# Substitutions in a nanobody against an ORF6C domain protein

Target, an ORF6C domain-containing protein from Limosilactobacillus: MIKSNEIVGKSTGHVAQKKRTRLMAEMVTSIDELDTRVTSLEDTMRINGTQEYKIHEKGKASVMKVLGGKDTPAYKKLGRKVFSAIWSEFKHYFDIPRYNELPAKRFKDGLKFVETWHTKQELLMNIEELNKGVSND

Starting nanobody: QVQLQESGGGLVQAGGSLRLSCAASGYTDIIDSMGWYRQAPGKEREFVAAITDDGSTFYADSVKGRFTISRDNAKNTVYLQMNSLKPEDTAVYYCAAHSYGGDYINYWGQGTQVTVSS

Predicted starting complex, target first:
Amino acid sequence: MIKSNEIVGKSTGHVAQKKRTRLMAEMVTSIDELDTRVTSLEDTMRINGTQEYKIHEKGKASVMKVLGGKDTPAYKKLGRKVFSAIWSEFKHYFDIPRYNELPAKRFKDGLKFVETWHTKQELLMNIEELNKGVSND
Amino acid sequence: QVQLQESGGGLVQAGGSLRLSCAASGYTDIIDSMGWYRQAPGKEREFVAAITDDGSTFYADSVKGRFTISRDNAKNTVYLQMNSLKPEDTAVYYCAAHSYGGDYINYWGQGTQVTVSS
């Protein structure tokens, strides 16, 4: 009837091992759950205000380079259309409703997109035709 | 060809407010955006806020909700209303203007000191 010290010792050691095994399993589950939550947050975080400004400025600089500056006929005639085109293409490429909805993890991709952006061939030809006389300076 | 003059800096207690002004002069028609940067001792210059020619505003996350940028086009002046100031806002605040009419050009003011005491 009396649990020997040996039985109590085995029972205590066995219980401690089972508790440790259960705690380790619970920790793994908690780590997996936390990893899932972190991944979800990373996928849904949007660019911050500094990043938004940087993308906006780079996009404007790229459009302005294509137009040839504020004093060109192309800027005056097609400026709105070209500015609309880069942001429309940006939103379409990244599948977002507004450019500031860009996932933070895609920030470098967003920068690269605006920095390397080229307008469509038809619009480019119209820009060049409108600006023909300016470049003869 | 653009000159920027800041004003409104000074010493203020934590929780207080300051309003910075930046007046642009010279060939201001070329300015496409204006904004504020700051540099604390031993740190790199960092973005604070900007306003573009179409009226869009941008803020660093550290100041969003506390700082408000605005512009008076008739005076070619930008304002930075700084509320709920913290000691970590202590820095030299620089006005900047950006032009992208041809080449991308940046213009800088001389800076104004803002010190927030605890």

The site was largely helical. Nanobody F47, A50 and F58 gathered around target Y53, while D61 met target N48 and G49. In a more charged region, nanobody D32 and D53 paired with target lysines, and Y100 and Y104 hydrogen-bonded to target E57.

All structures and outcomes here were computed, and none was measured experimentally. Numbering is sequential along each chain, following no antibody scheme. Each trial altered the incumbent, the best nanobody so far.

## Trial 1: I31V+F58S+H98I

F58 in CDR2 lay against target E52, Y53 and H56. I31 in CDR1 grazed target K70, and H98 in CDR3 grazed target Y53 and E57. The variant scored far below the starting design, which stayed the incumbent. No reliable pose emerged. Serine probably could not cover the surface under the ring, although the three effects were not separated.

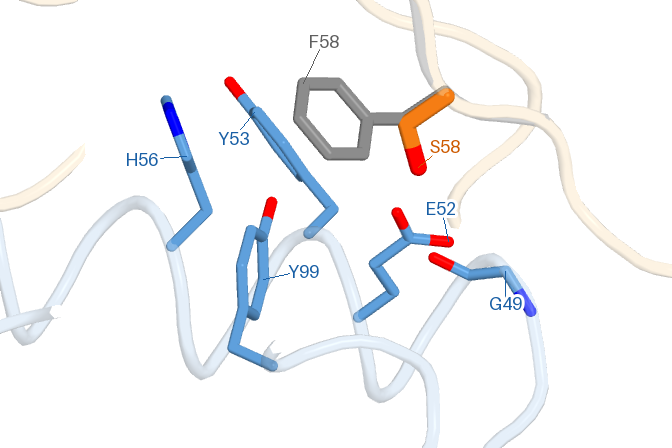
F58S overlaid on the earlier pose near target E52, Y53 and H56, with the old side chain gray, the new orange and target residues blue. Throughout, dashed lines are the polar contacts of just the one model drawn; only those that persist from model to model count as bonds in the text.

## Trial 2: F58L+Y100K

Leucine replaced the ring beside target Y53, and lysine replaced a CDR3 tyrosine touching target E57, K60 and M64. The pair was predicted to be very harmful, and the nanobody could not be placed with confidence. Lost aromatic packing or repulsion from target K60 may have contributed.

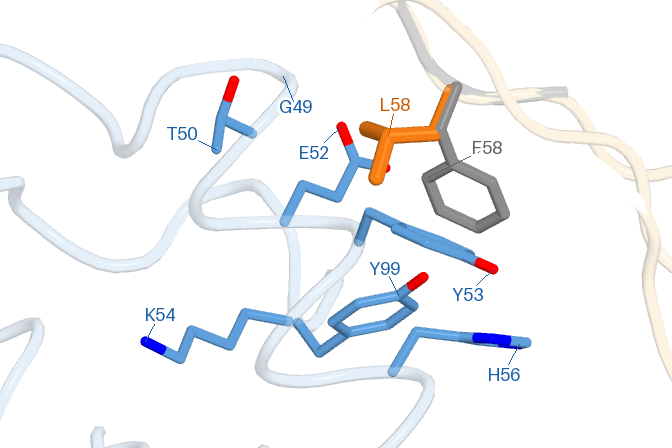
F58L overlaid on the earlier pose beside target E52, Y53 and H56.

## Trial 3: D29P+I30S

Both original CDR1 residues made only glancing contact with target K70. The variant was a better predicted binder and became the incumbent. P29 had no persistent partner and S30 still only brushed that lysine, so contacts did not explain the gain. Proline may have stiffened the loop, or serine may have suited an exposed position.

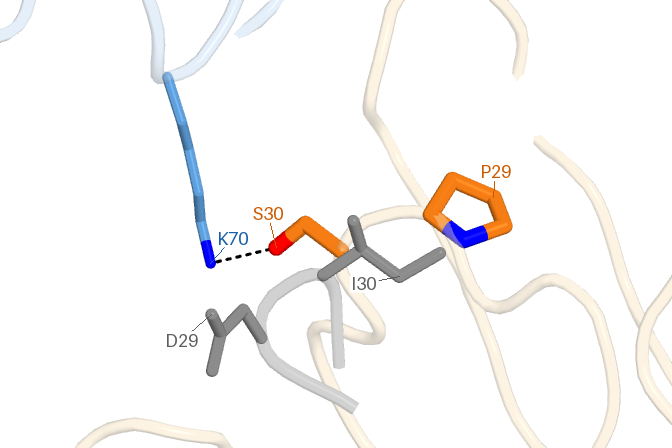
D29P and I30S with target K70.

## Trial 4: D53Y+F58Y

In CDR2, D53 formed salt bridges with target K60 and K70, while F58 covered target E52, Y53 and H56. The variant scored far below the incumbent. Y58 kept the packing and added a hydrogen bond to target Y99, but the tyrosine at nanobody position 53 found no lasting contact. Losing the charge pairs seemed the likelier cause.

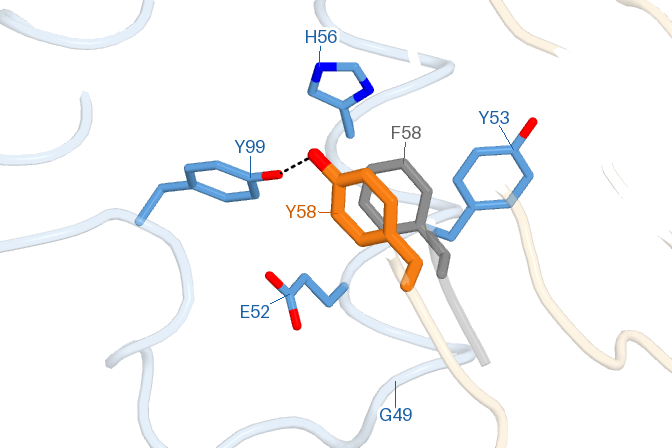
F58Y among target E52, Y53, H56 and Y99.

## Trial 5: F58V+Y59I

Branched aliphatic residues replaced F58, on the target Y53 patch, and its neighbor Y59, which skimmed target G49 and T50. This was a far poorer predicted binder, with no dependable pose. Hydrophobicity alone apparently could not stand in for one or both flat rings.

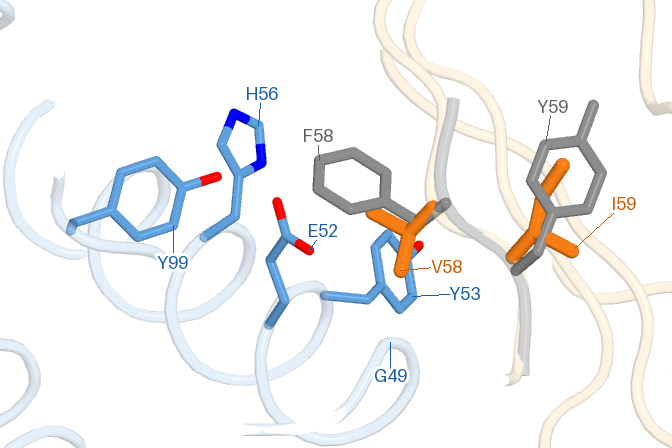
F58V and Y59I overlaid on the earlier pose near target G49, E52, Y53 and H56.

## Trial 6: T52L+D53S+Y100V

In CDR2, T52 lightly touched target H56 and K60, and D53 paired with target K60 and K70. Y100 rested on target K60, A61 and M64. The combination was predicted to be very harmful and left the pose uncertain. Removing an acid and a large ring plausibly weakened the fit around target K60.

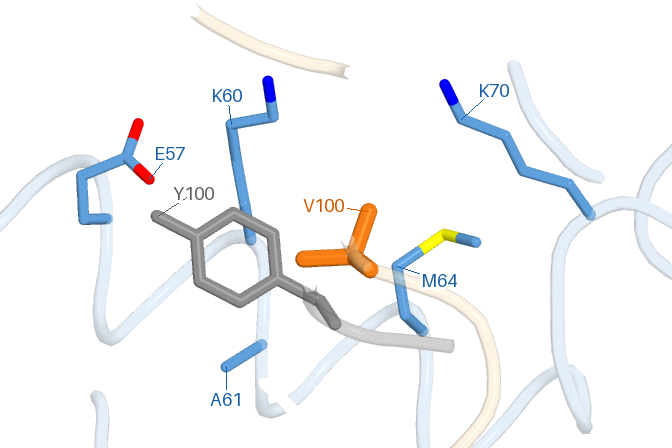
Y100V with target K60, A61 and M64.

## Trial 7: S33A+F58Y

Both original residues met target Y53, S33 in CDR1 by a hydrogen bond and F58 by packing. The variant scored far below the incumbent and gave no trustworthy pose. Because Y58 had preserved packing in trial 4, suspicion fell on the lost serine hydroxyl, though neither trial isolated the tyrosine.

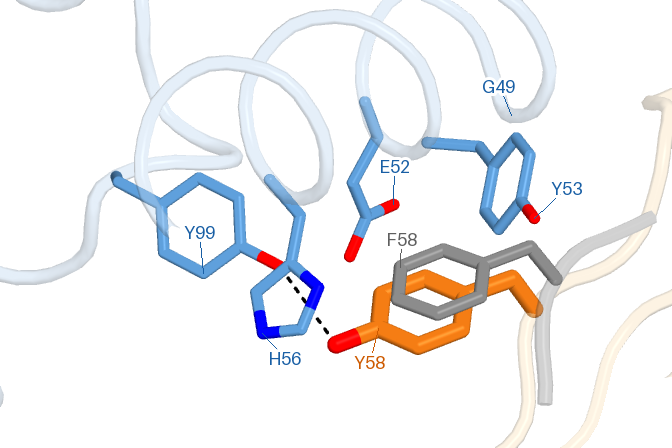
F58Y beside target E52, Y53 and H56.

## Trial 8: I31V+N106R

Neither I31 in CDR1 nor N106 in CDR3 touched the target consistently in the incumbent. The pair was predicted to be helpful and was carried forward.

V31 made a backbone hydrogen bond to target K70, whereas R106 had no stable partner. The unchanged H98 gained packing on target Y53 and E57 and a hydrogen bond to E57, suggesting an indirect benefit through loop positioning. I31V had also appeared in trial 1, where its companions now looked more responsible for the loss.

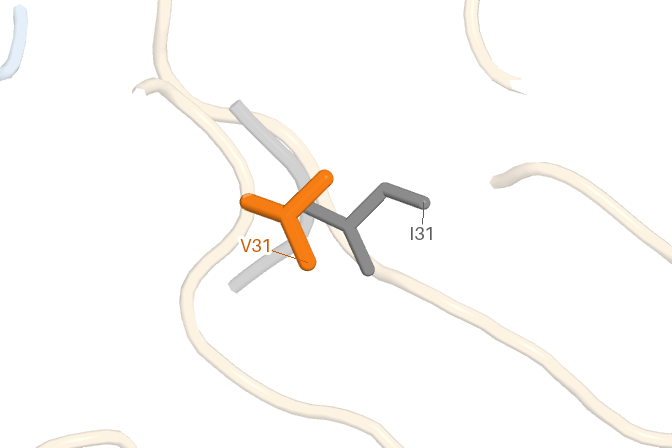
I31V, with no target residue near enough to be drawn.

## Trial 9: S33N+H98N

S33 now hydrogen-bonded to target E57 and K60, and H98 both packed against and hydrogen-bonded to target Y53 and E57. The variant was a much poorer predicted binder whose placement was unresolved. Asparagine can form hydrogen bonds but lacks histidine's ring and reach, which may have mattered at position 98.

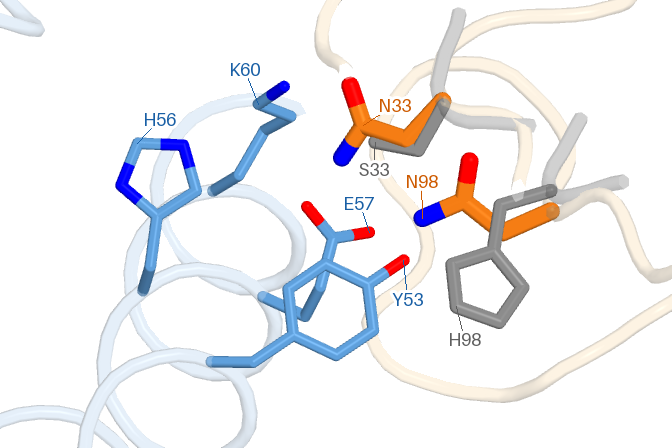
S33N and H98N overlaid on the earlier pose near target Y53, H56, E57 and K60.

## Trial 10: S33A+A50G

These substitutions removed the S33 hydroxyl that met target E57 and K60, and the CDR2 methyl group of A50 that touched target Y53. The variant scored far below the incumbent, without a convincing pose. Either lost contact, or glycine's flexibility, could have been responsible.

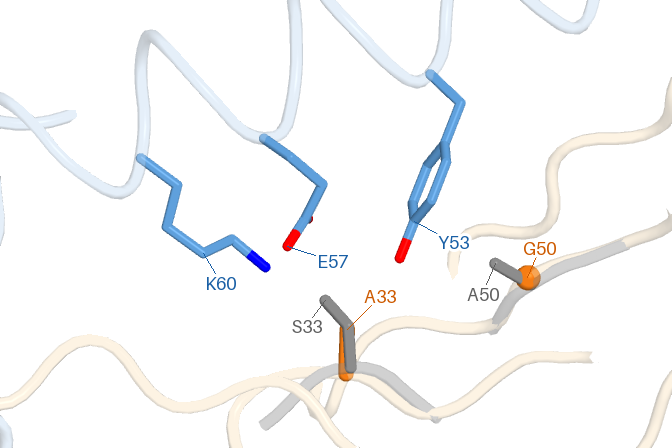
S33A and A50G overlaid on the earlier pose near target Y53, E57 and K60.

## Trial 11: Y27F+S33N+Y100F

In CDR1, Y27 hydrogen-bonded to target D71, and S33 to target E57 and K60. Y100 hydrogen-bonded to target E57, lay against K60, A61, M64 and K70, and shared a backbone hydrogen bond with K70. The variant scored above the incumbent and replaced it.

N33 hydrogen-bonded to target Y53, H56 and K60. F100 kept the backbone bond and nestled against target M64, K70 and Y75. F27 lost its contact, but P29 now met target D71, and Y104 gained packing on target K60 and M64. Nanobody D32 and D53 lost their salt bridges to target K70, and H98 its hydrogen bond to target Y53.

A nonpolar ring plausibly suited the methionine and tyrosine, and an amide the polar cluster, but no substitution could be credited alone. The presence of S33N here pointed toward H98N as the problem in trial 9.

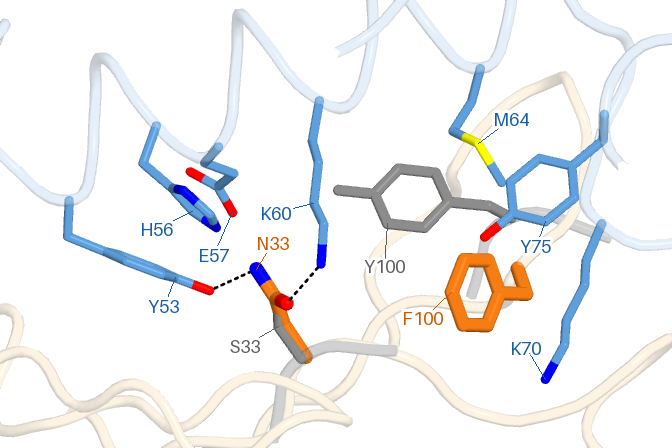
S33N and Y100F with target Y53, H56, K60, M64, K70 and Y75.

## Trial 12: A50I+F58I+Y104W

A50 and F58 both touched target Y53, while Y104 in CDR3 covered target K60, A61 and M64. The set was predicted to be very harmful, and no pose was credible. The isoleucines may have fitted poorly around the target tyrosine, or tryptophan may have been too bulky.

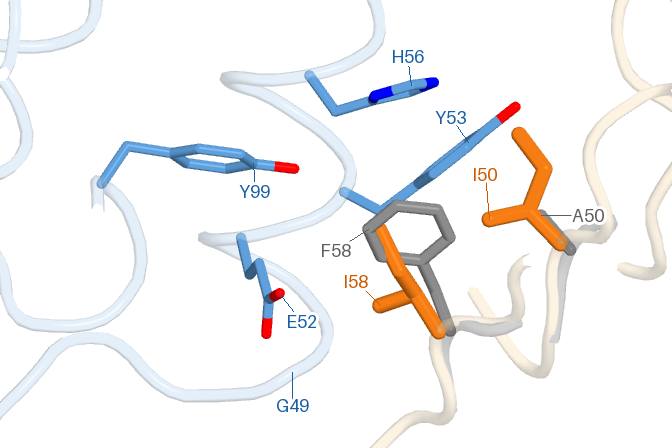
A50I and F58I overlaid on the earlier pose near target E52, Y53 and H56.

## Trial 13: F58N+F100W

F58 occupied the target Y53 patch, and F100 the patch formed by target M64, K70 and Y75. The variant was a far poorer predicted binder and lacked a settled pose. Removing one ring while enlarging the other could have disturbed both patches.

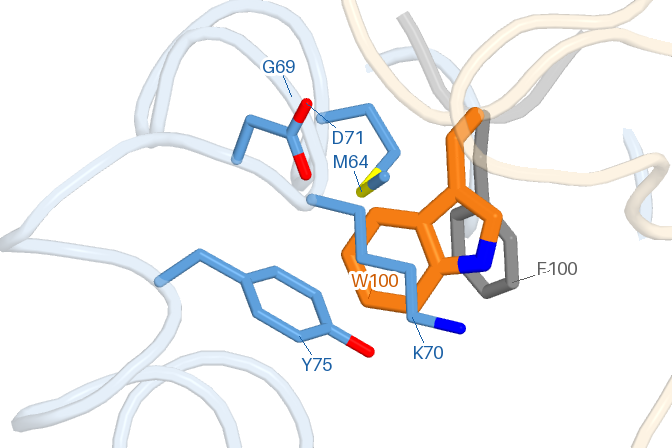
F100W overlaid on the earlier pose near target M64, K70 and Y75.

## Trial 14: S30G+F58V

S30 only brushed target K70, whereas F58 pressed against target E52, Y53 and H56. The variant scored far below the incumbent and could not be positioned reliably. Given how little S30 touched, the missing ring was the likelier cause, although glycine might also have loosened CDR1.

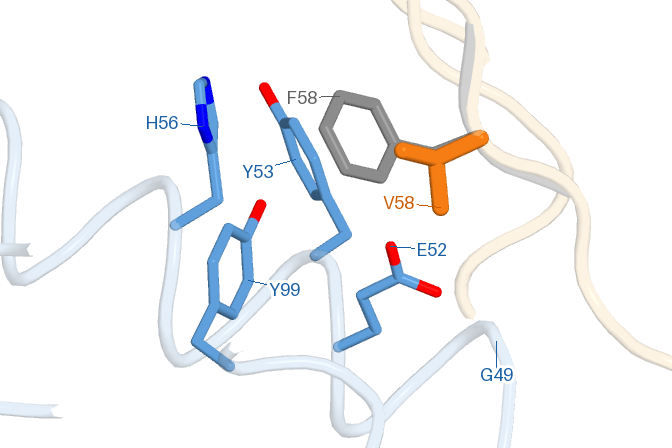
F58V overlaid on the earlier pose near target E52, Y53 and H56.

## Trial 15: Y104N+R106P

Y104 lay across target K60, A61 and M64, and R106 by now formed a salt bridge with target E57. The pair was predicted to be very harmful.

N104 touched target E57 and A61 instead, and P106 had no regular contact. P29 left target D71, and F100 lost its backbone bond to target K70. New packing of N33 on target Y53 and a salt bridge from D53 to target K60 did not compensate. These scattered changes suggested that altering CDR3 had shifted the wider interface.

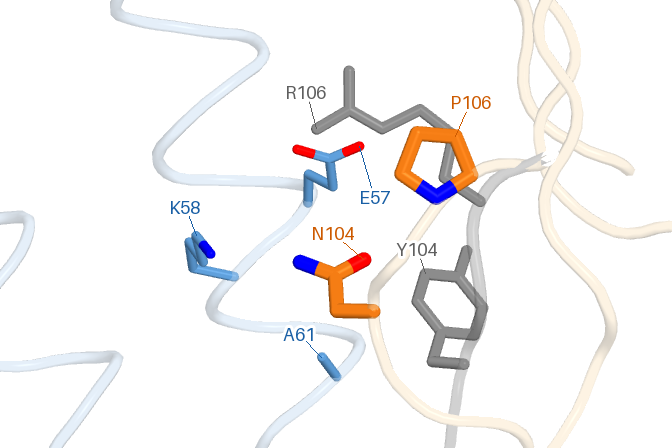
Y104N and R106P near target E57, K58 and A61, with the old nanobody overlaid on the new pose.

## Trial 16: A50Y+G102L

A50 sat against target Y53, and G102 in CDR3 hydrogen-bonded, backbone to backbone, with target K65. The variant scored far below the incumbent, and its pose was indeterminate. Both positions approached the target closely and may have lacked room for large side chains.

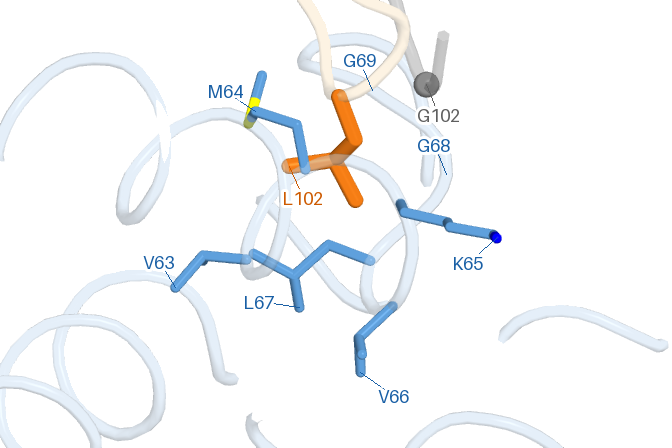
G102L overlaid on the earlier pose near target M64, K65 and G68.

## Trial 17: D32R+Y104G

D32 in CDR1 formed a salt bridge with target K60, which Y104 also touched along with target A61 and M64. The result was a much poorer predicted binder with no secure pose. Arginine may have repelled the lysine, while glycine offered no side chain for packing.

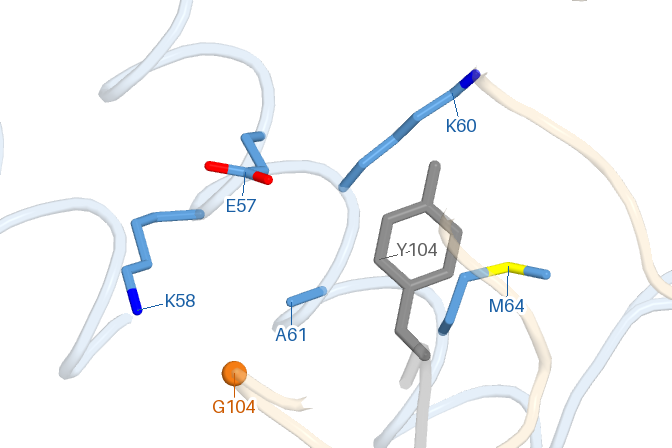
Y104G overlaid on the earlier pose near target K60, A61 and M64.

## The final design and what the target favored

The best design came from trial 11 and carried Y27F+D29P+I30S+I31V+S33N+Y100F+N106R. It was a far better predicted binder than the start, with a confidently modelled interface.

Final nanobody: QVQLQESGGGLVQAGGSLRLSCAASGFTPSVDNMGWYRQAPGKEREFVAAITDDGSTFYADSVKGRFTISRDNAKNTVYLQMNSLKPEDTAVYYCAAHSFGGDYIRYWGQGTQVTVSS

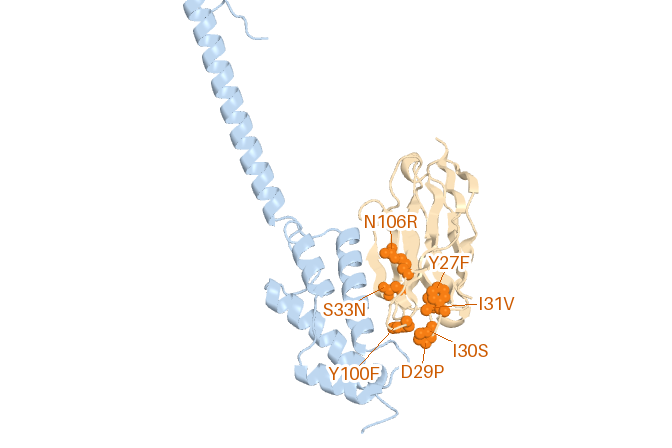
The final complex, with the target pale blue, the nanobody pale orange and side chains differing from the start as orange spheres.

The predictions favored aromatic cover over two patches. Around target Y53, nanobody F47 and F58 packed alongside a small A50, with framework D61 meeting target N48 and G49. Around target M64, F100 and Y104 supplied the rings, while the backbones of F100 and G102 bonded to target K70 and K65, respectively, and P29 rested on target D71.

Between the patches, the predictions favored complementary polar groups: a hydrogen-bonding side chain at nanobody position 33, an acid at 32 facing target K60, and H98 and R106 facing target E57.

Because substitutions always came in groups, the cautions are inferences. The predictions disfavored every combination that replaced nanobody F58, D53, H98 or Y104, resized A50, or put alanine at 33, as well as those with arginine at 32, leucine at 102 or proline at 106. They favored keeping the aromatic contacts and CDR2 intact while adjusting CDR1 and CDR3 around them.